Interviewer: The target is an ImmA/IrrE family metallo-endopeptidase from Thomasclavelia ramosa: MEVDELLKMNFEDFCRFNNIIISFDDILPTKIKGMCVHNDEYYEIILNSKQAINIQKEALLHELVHVLKDHFSHDCKLTPEECDKEVDKIIDKFKFEIASCFDLSMF

The starting nanobody, numbered sequentially along its chain, is: QVQLQESGGGLVEAGGSLRLSCLGSGLTGPLEREGWFRQAPGKEREFVASITSENGITNYADSVKGRFTISRDNAKNTVYLQMSSLKPEDTAVYYCAGRNKDTRFVWGQGTQVTVSS

Structure prediction before any mutation:
Amino acid sequence: MEVDELLKMNFEDFCRFNNIIISFDDILPTKIKGMCVHNDEYYEIILNSKQAINIQKEALLHELVHVLKDHFSHDCKLTPEECDKEVDKIIDKFKFEIASCFDLSMF
Amino acid sequence: QVQLQESGGGLVEAGGSLRLSCLGSGLTGPLEREGWFRQAPGKEREFVASITSENGITNYADSVKGRFTISRDNAKNTVYLQMSSLKPEDTAVYYCAGRNKDTRFVWGQGTQVTVSS
């Protein structure tokens, strides 16, 4: 993932280009911080609005990396565990850069 | 190395039409998504339209819906932006953009569109 490329567009336009919809839900179980659902047309990232704002931002970042790495594709050969390890590596390397790149004013 | 080259920009009267083209070269596989952004002087670059390579699913900024159409010619490896009912506020440098499945983003150099009143 190229942090420099993320800096060339605001977050709303990034979501439109990638067919990503962000929504908030207040009935999810506490252990579920966020989730992604998808179909042929778009991805929906659903954040648990009962979680602290920082937890919601972390969940958003986690699901965004899944989308950008194409982990939900029919072509994806990785197991769910392998996908989560890849996301964790990316987040560990770029946590501060990624957080500074997105305008998360929607929170 | 993937490269995107825009063409088709120019000067056009308000109400007129223009078609932009974006030719891709150096591809090792199809870009998953391609699209257009624009940047007017003194403003941030903004999204205009996108298209997926597999299903041809499109998305548009609200400001251009019904006036602009994005399309792709797979045989020519070219993405088009058909612009109609052009307005002076459409004046900008238009950039082609593409993303592969490894999240690498590629930008073109831009083509100027000027809409006179």

Designer: All structures and binding outcomes here are computed estimates, and none has been measured.

Interviewer: The first round changes the binder's CDR3, Asp102 to Gly and Thr103 to His. Is that a weaker or stronger partner?

Designer: Weaker, the prediction says. Thr103 rests against target Leu68 and Lys69, while Asp102 only grazes the target. The variant has no reliable pose to explain the loss, so the starting design remains our reference.

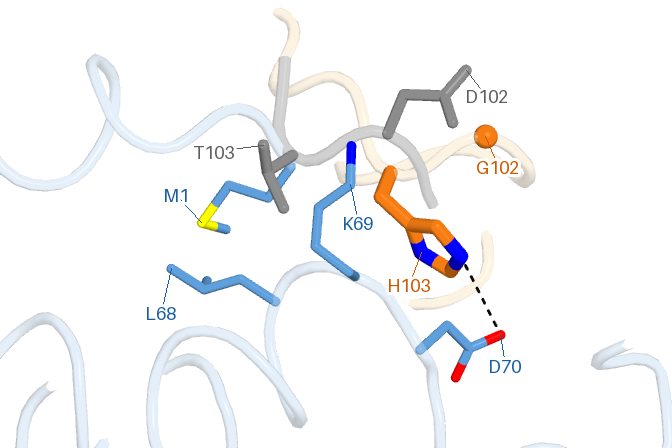
Thr103 to His and Asp102 to Gly near target Leu68 and Lys69, with old side chains gray, new ones orange and target residues blue. The close-ups each come from a single predicted structure, whose polar contacts are dashed; the text goes by what most predictions agree on, which may be fewer bonds.

Interviewer: With Glu34 to Met in CDR1 and Thr103 to Ile, would you call it stronger or weaker?

Designer: Stronger, as modelled, and this becomes the reference. Isoleucine keeps the contacts with target Leu68 and Lys69, and may suit their hydrocarbon portions better than threonine. Met34, like the glutamate, just brushes target Phe17. Neither change can take sole credit.

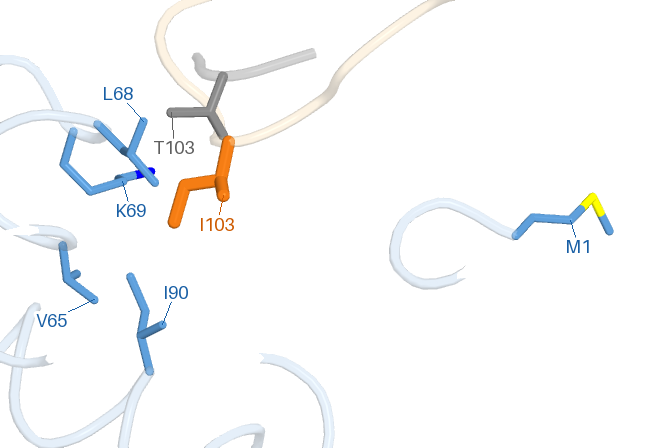
Thr103 to Ile among target Leu68, Lys69 and Ile90.

Interviewer: Do Arg33 to Asn and Gly35 to Tyr, both in CDR1, weaken it?

Designer: Yes, predicted binding is far weaker, with no dependable pose. Arg33 lies against target Phe17 and Asn18 and hydrogen-bonds to Asn19 and the Phe17 backbone. Asparagine may be too short for that, and tyrosine may crowd the spot where Gly35 approaches the same ring.

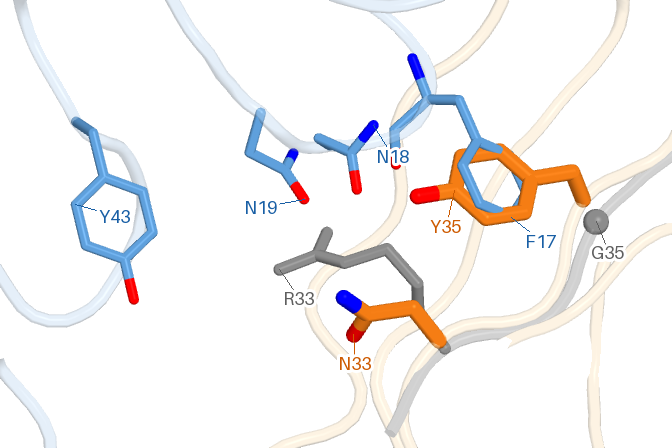
Arg33 to Asn and Gly35 to Tyr, overlaid near target Phe17, Asn18 and Asn19.

Interviewer: Asn55 to Ser in CDR2, with Arg104 to Lys in CDR3. Worth it?

Designer: Not for binding; little change is expected, so the reference stays. Asn55 skims target Asp40, and Arg104 forms a salt bridge with target Glu2. Neither replacement holds a steady contact, suggesting those interactions are dispensable.

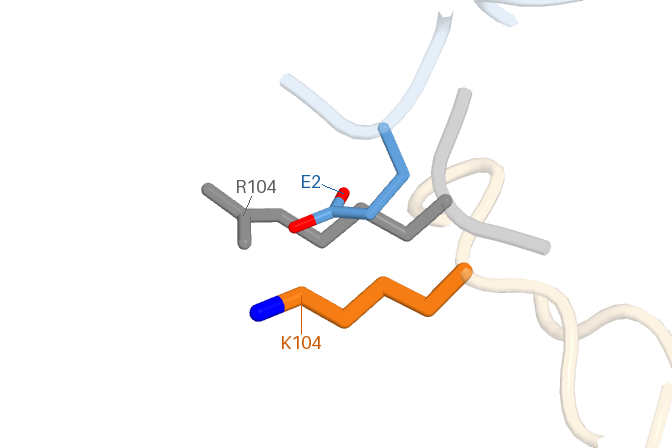
Arg104 to Lys beside target Glu2.

Interviewer: Is Lys101 to Asn, in CDR3, a weaker or stronger partner?

Designer: Stronger, by prediction, and we carry it forward. Both residues lean on target Asp70, but asparagine gives up lysine's salt bridge. The contacts don't explain the gain, though an exposed salt bridge often contributes little because water competes for both charges.

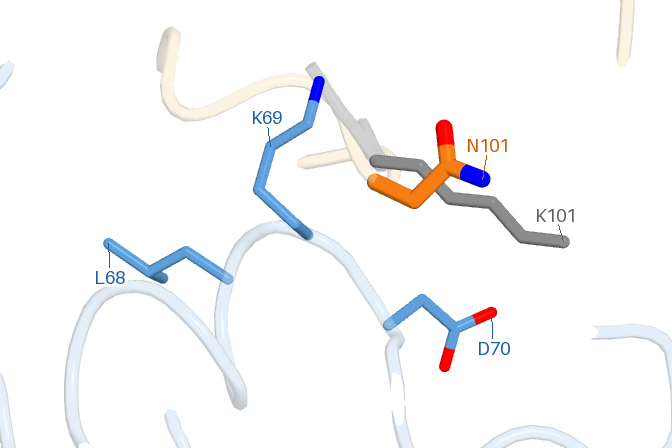
Lys101 to Asn beside target Asp70.

Interviewer: How would you call Asp102 to Leu?

Designer: Weaker, in the model. Like aspartate, leucine only brushes target Leu68 and Lys69, so it seems to bury little of its greasy surface in this version of the loop. Binder Arg33 also loses its bond to the target's Phe17 backbone.

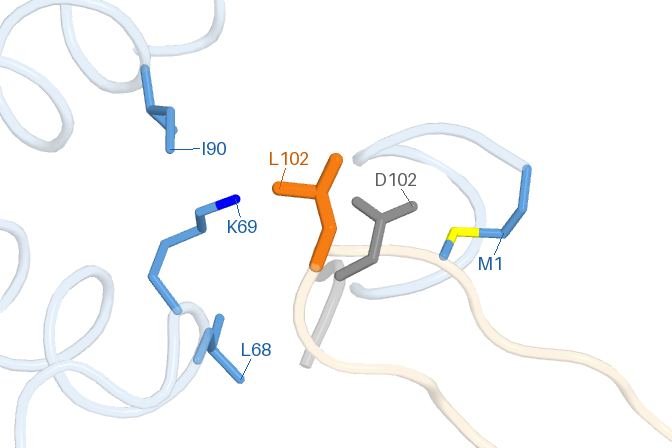
Asp102 to Leu near target Leu68, Lys69 and Ile90.

Interviewer: Does pairing Ile57 to Ala in CDR2 with Asp102 to Gly make a weaker binder?

Designer: Yes, that is the prediction. Alanine loses isoleucine's contact with target Glu41, and Gly102 barely reaches the target. Binder Asn55 gains a bond to the target's Asp40 backbone, but framework Trp107 leaves target Lys8. The two changes' effects can't be separated.

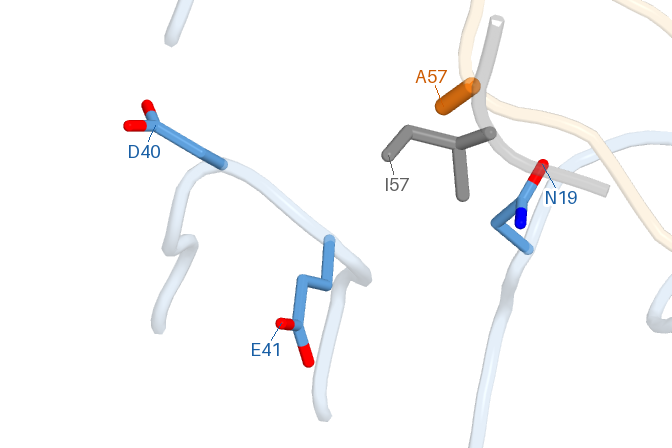
Ile57 to Ala near target Asp40 and Glu41.

Interviewer: Is Arg33 to Ala worth making?

Designer: Probably not; binding is predicted to fall. Alanine still touches target Phe17 but loses the contact with Asn18 and both hydrogen bonds. This single change suggests that arginine's reach and polar tip matter.

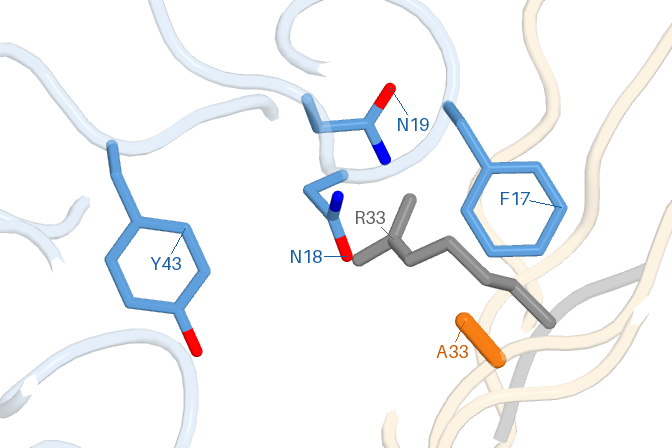
Arg33 to Ala beside target Phe17, Asn18 and Asn19.

Interviewer: Gly98 to Leu and Arg104 to Lys, both in CDR3: weaker or stronger?

Designer: Weaker, the modelling suggests. Leu98 adds bulk yet still only grazes target Phe17, position 104 trades target Met1 for Glu2, and binder Arg33 loses its backbone bond. Lys104 appeared in a neutral pair earlier, so I tentatively suspect the leucine.

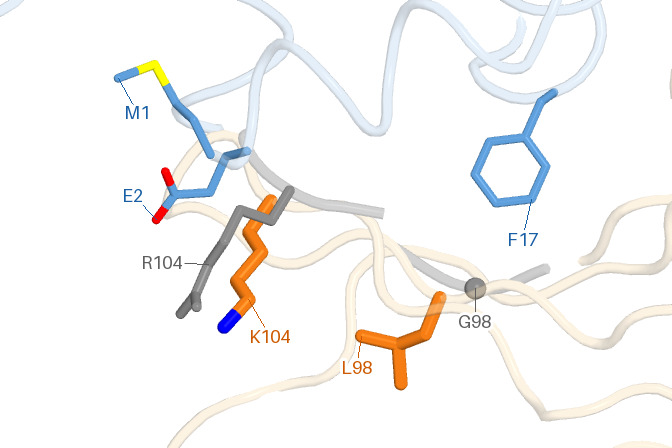
Arg104 to Lys and Gly98 to Leu, with target Met1, Glu2 and Phe17.

Interviewer: What would you call Ser50 to Phe in CDR2, together with Ile103 to Ala?

Designer: Far weaker, as computed. Phe50 spreads over target Arg16, Phe17 and Asn19 but lacks serine's hydrogen bond to the Phe17 backbone, and binder Asn59 loses its bond to the target's Arg16 backbone. Ala103 gains a backbone bond with target Leu68 but no longer reaches Lys69 or Ile90. Either change could be costly.

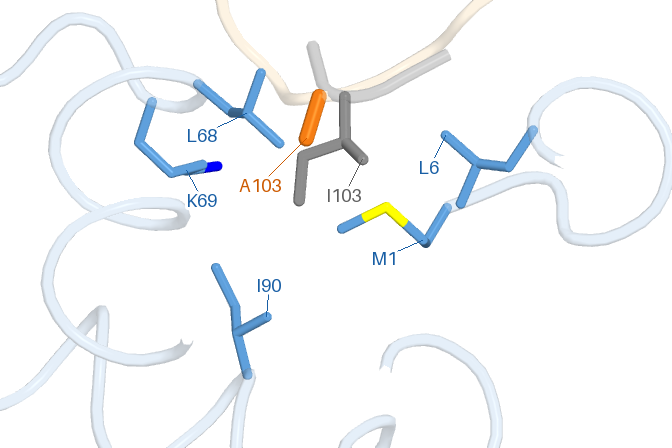
Ile103 to Ala among target Leu68, Lys69 and Ile90.

Interviewer: Do Gly35 to Leu and Asp102 to Asn weaken binding?

Designer: Yes, greatly, by prediction, and no trustworthy pose emerges. Both original residues touch the target only lightly. Aspartate to asparagine preserves size, so crowding at position 35, near target Phe17, seems the likelier cause.

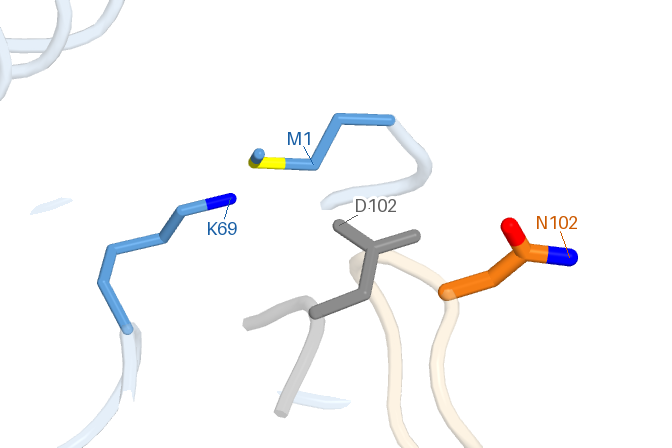
Asp102 to Asn, overlaid near target Met1 and Lys69.

Interviewer: Arg99 to Lys and Val106 to Glu, in CDR3. Worth it?

Designer: Not for affinity, which is expected to hold level, so we keep the reference. Lysine stays against target Leu68, exchanging arginine's hydrogen bond with target Asn18 for one with the Leu68 backbone. Position 106 has no lasting contact either way.

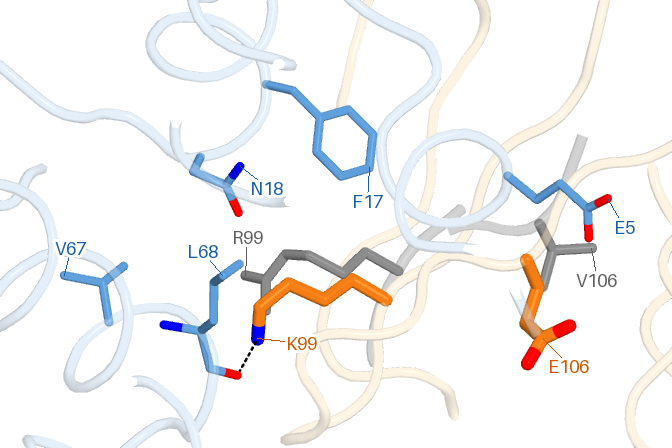
Arg99 to Lys and Val106 to Glu, with target Glu5, Asn18 and Leu68.

Interviewer: Is the variant with Asn101 to Ser and Phe105 to Tyr, in CDR3, weaker or stronger?

Designer: Weaker, it appears from the model. Ser101 keeps the contact with target Asp70. Tyr105 stays among target Met9, Phe14 and Phe17 and adds a hydrogen bond to Asn18. Its hydroxyl may be unwelcome in such oily surroundings, though the serine could also be responsible.

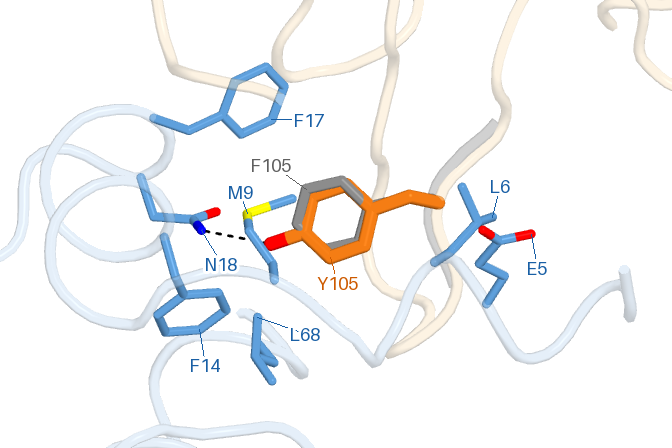
Phe105 to Tyr among target Met9, Phe14, Phe17 and Asn18.

Interviewer: And if we make Gly35 to Leu with Ile57 to Leu?

Designer: Much weaker, the prediction says, without a credible pose to show whether Leu57 still meets target Glu41. Every variant enlarging Gly35 has ended this way. That suggests there is no room there, although it is never changed alone.

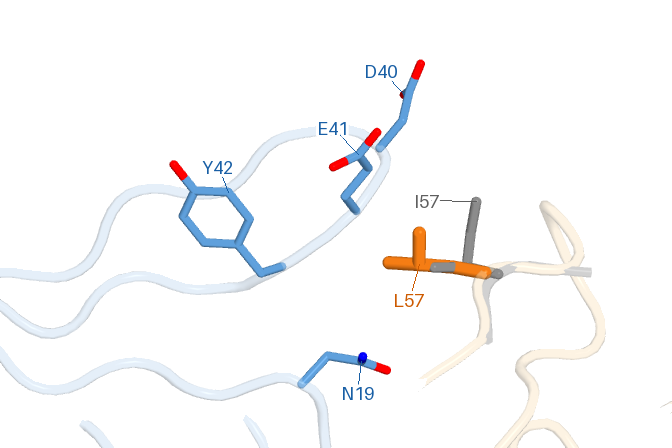
Ile57 to Leu, overlaid near target Asp40 and Glu41.

Interviewer: Does Ile57 to Ala with Ile103 to Leu make it weaker?

Designer: Not weaker; predicted stronger, in fact, and it is the new reference. Leu103 keeps target Leu68, Lys69 and Ile90 and adds a backbone-to-backbone bond with Glu2. Ala57 merely skims target Glu41, while binder Asn55 again bonds to the target's Asp40 backbone. Leucine's shape may fit better, but the credit belongs to the pair.

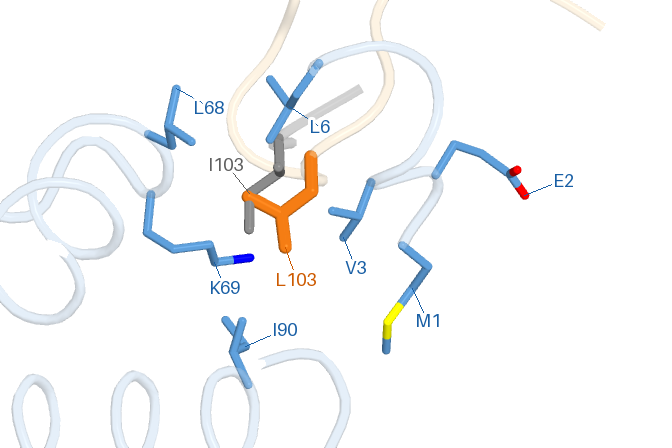
Ile103 to Leu among target Glu2, Leu68, Lys69 and Ile90.

Interviewer: Asn55 to His with Asp102 to Gly. Worth it?

Designer: Probably not; the model expects a drop. His55 still bonds to target Asp40, and Gly102's backbone bonds to target Asp70. However, binder Asn101 leaves target Lys69, and Leu103 loses target Ile90. Glycine may loosen the loop.

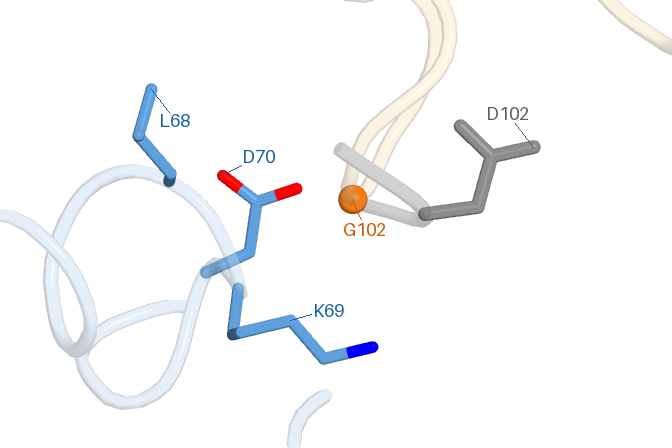
Asp102 to Gly near target Leu68, Lys69 and Asp70.

Interviewer: Glu32 to Lys in CDR1, plus Asp102 to Leu: a weaker or stronger partner?

Designer: Weaker, as predicted. Lys32 turns a like-charge approach to target Asp70 into a salt bridge, but binder Arg99 loses its own bridge to that residue, perhaps through competition. Leu102 again only grazes the target, and binder Arg33 and Asn101 each lose a hydrogen bond.

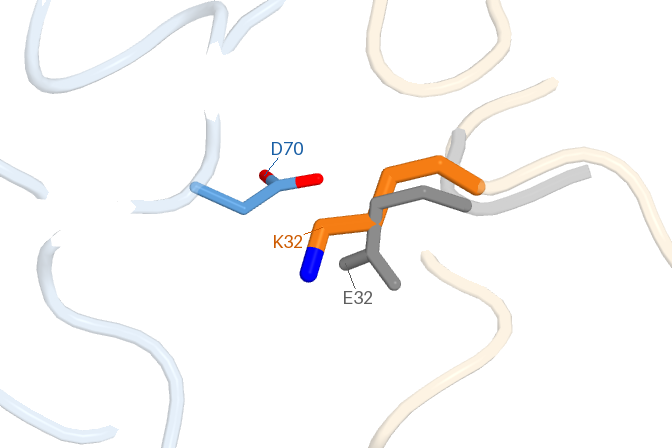
Glu32 to Lys beside target Asp70.

Interviewer: How would you call Asn100 to Leu, in CDR3, with Asp102 to Leu?

Designer: Stronger, in the prediction, and both are kept. Asn100 brushes target Leu68 and Asp70, whereas Leu100 has no steady contact. Yet Leu102 now settles against target Leu68, Lys69 and Ile90, and binder Leu103 reaches target Phe14, Phe94 and Glu97. Since Leu102 fared worse in earlier settings, I infer that Leu100 helps reshape the loop so these neighbours can bury themselves.

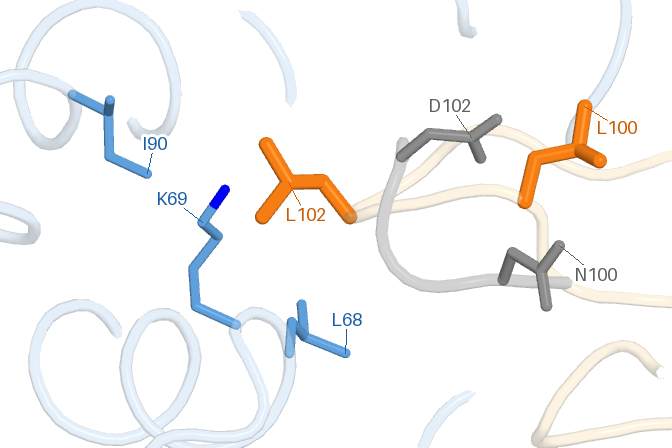
Asp102 to Leu and Asn100 to Leu, overlaid near target Leu68, Lys69 and Ile90.

Interviewer: Do Ser50 to Ala and Asn59 to Tyr, in CDR2, weaken it?

Designer: Yes, it is computed to be far weaker. Ala50 loses the hydrogen bond to the target's Phe17 backbone, and Tyr59 swaps the bond to its Arg16 backbone for one with Asn19. The pose shifts, and framework Phe47 stops packing against target Asp13. Those backbone bonds probably help position the binder.

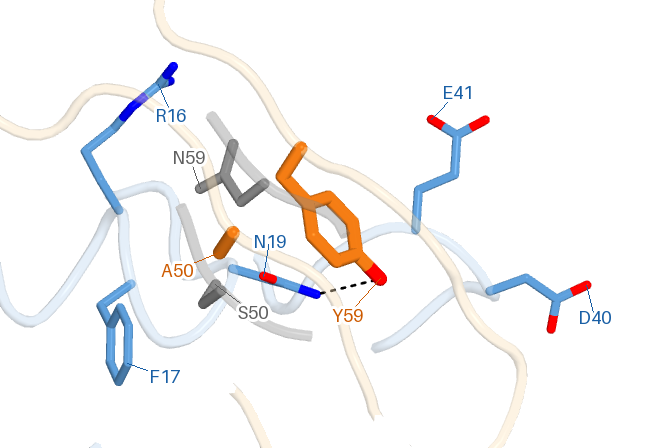
Asn59 to Tyr and Ser50 to Ala near target Arg16, Phe17 and Asn19.

Interviewer: Which design is best overall?

Designer: The one carrying Met34, Ala57, Leu100, Asn101, Leu102 and Leu103. It is predicted to bind far better than the start, with a confidently modelled interface: QVQLQESGGGLVEAGGSLRLSCLGSGLTGPLERMGWFRQAPGKEREFVASITSENGATNYADSVKGRFTISRDNAKNTVYLQMSSLKPEDTAVYYCAGRLNLLRFVWGQGTQVTVSS

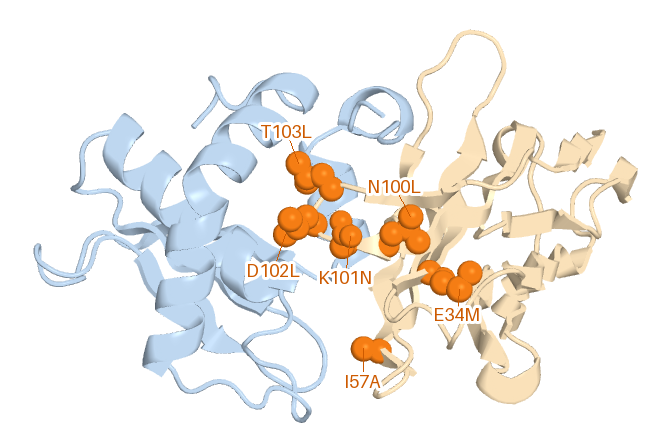
The final complex, with the target pale blue, the binder pale orange and side chains that differ from the start as orange spheres.

Interviewer: What does this target want from a binder?

Designer: The predictions favor hydrophobic cover ringed by hydrogen bonds. Binder Phe37, Phe47 and Phe105 surround target Phe17, with Trp107 against target Met9, though among these only Phe105 is varied. Leu103 fills the patch of target Leu7, Phe14, Phe94 and Ile98. Leu102 covers target Leu68 and Ile90, but is favored only alongside Leu100.

They also favor long, polar Arg33 and small, polar Ser50 and Asn59 for bonding to the target's stretch from Arg16 to Asn19. Extra salt bridges show no clear benefit, and neutral asparagine beats lysine at binder position 101. Avoid shortening Arg33 and, on the evidence of paired changes, avoid bulk at binder positions 35 and 98, glycine at 102, alanine at 103, tyrosine at 105 and losing the hydroxyl at 50.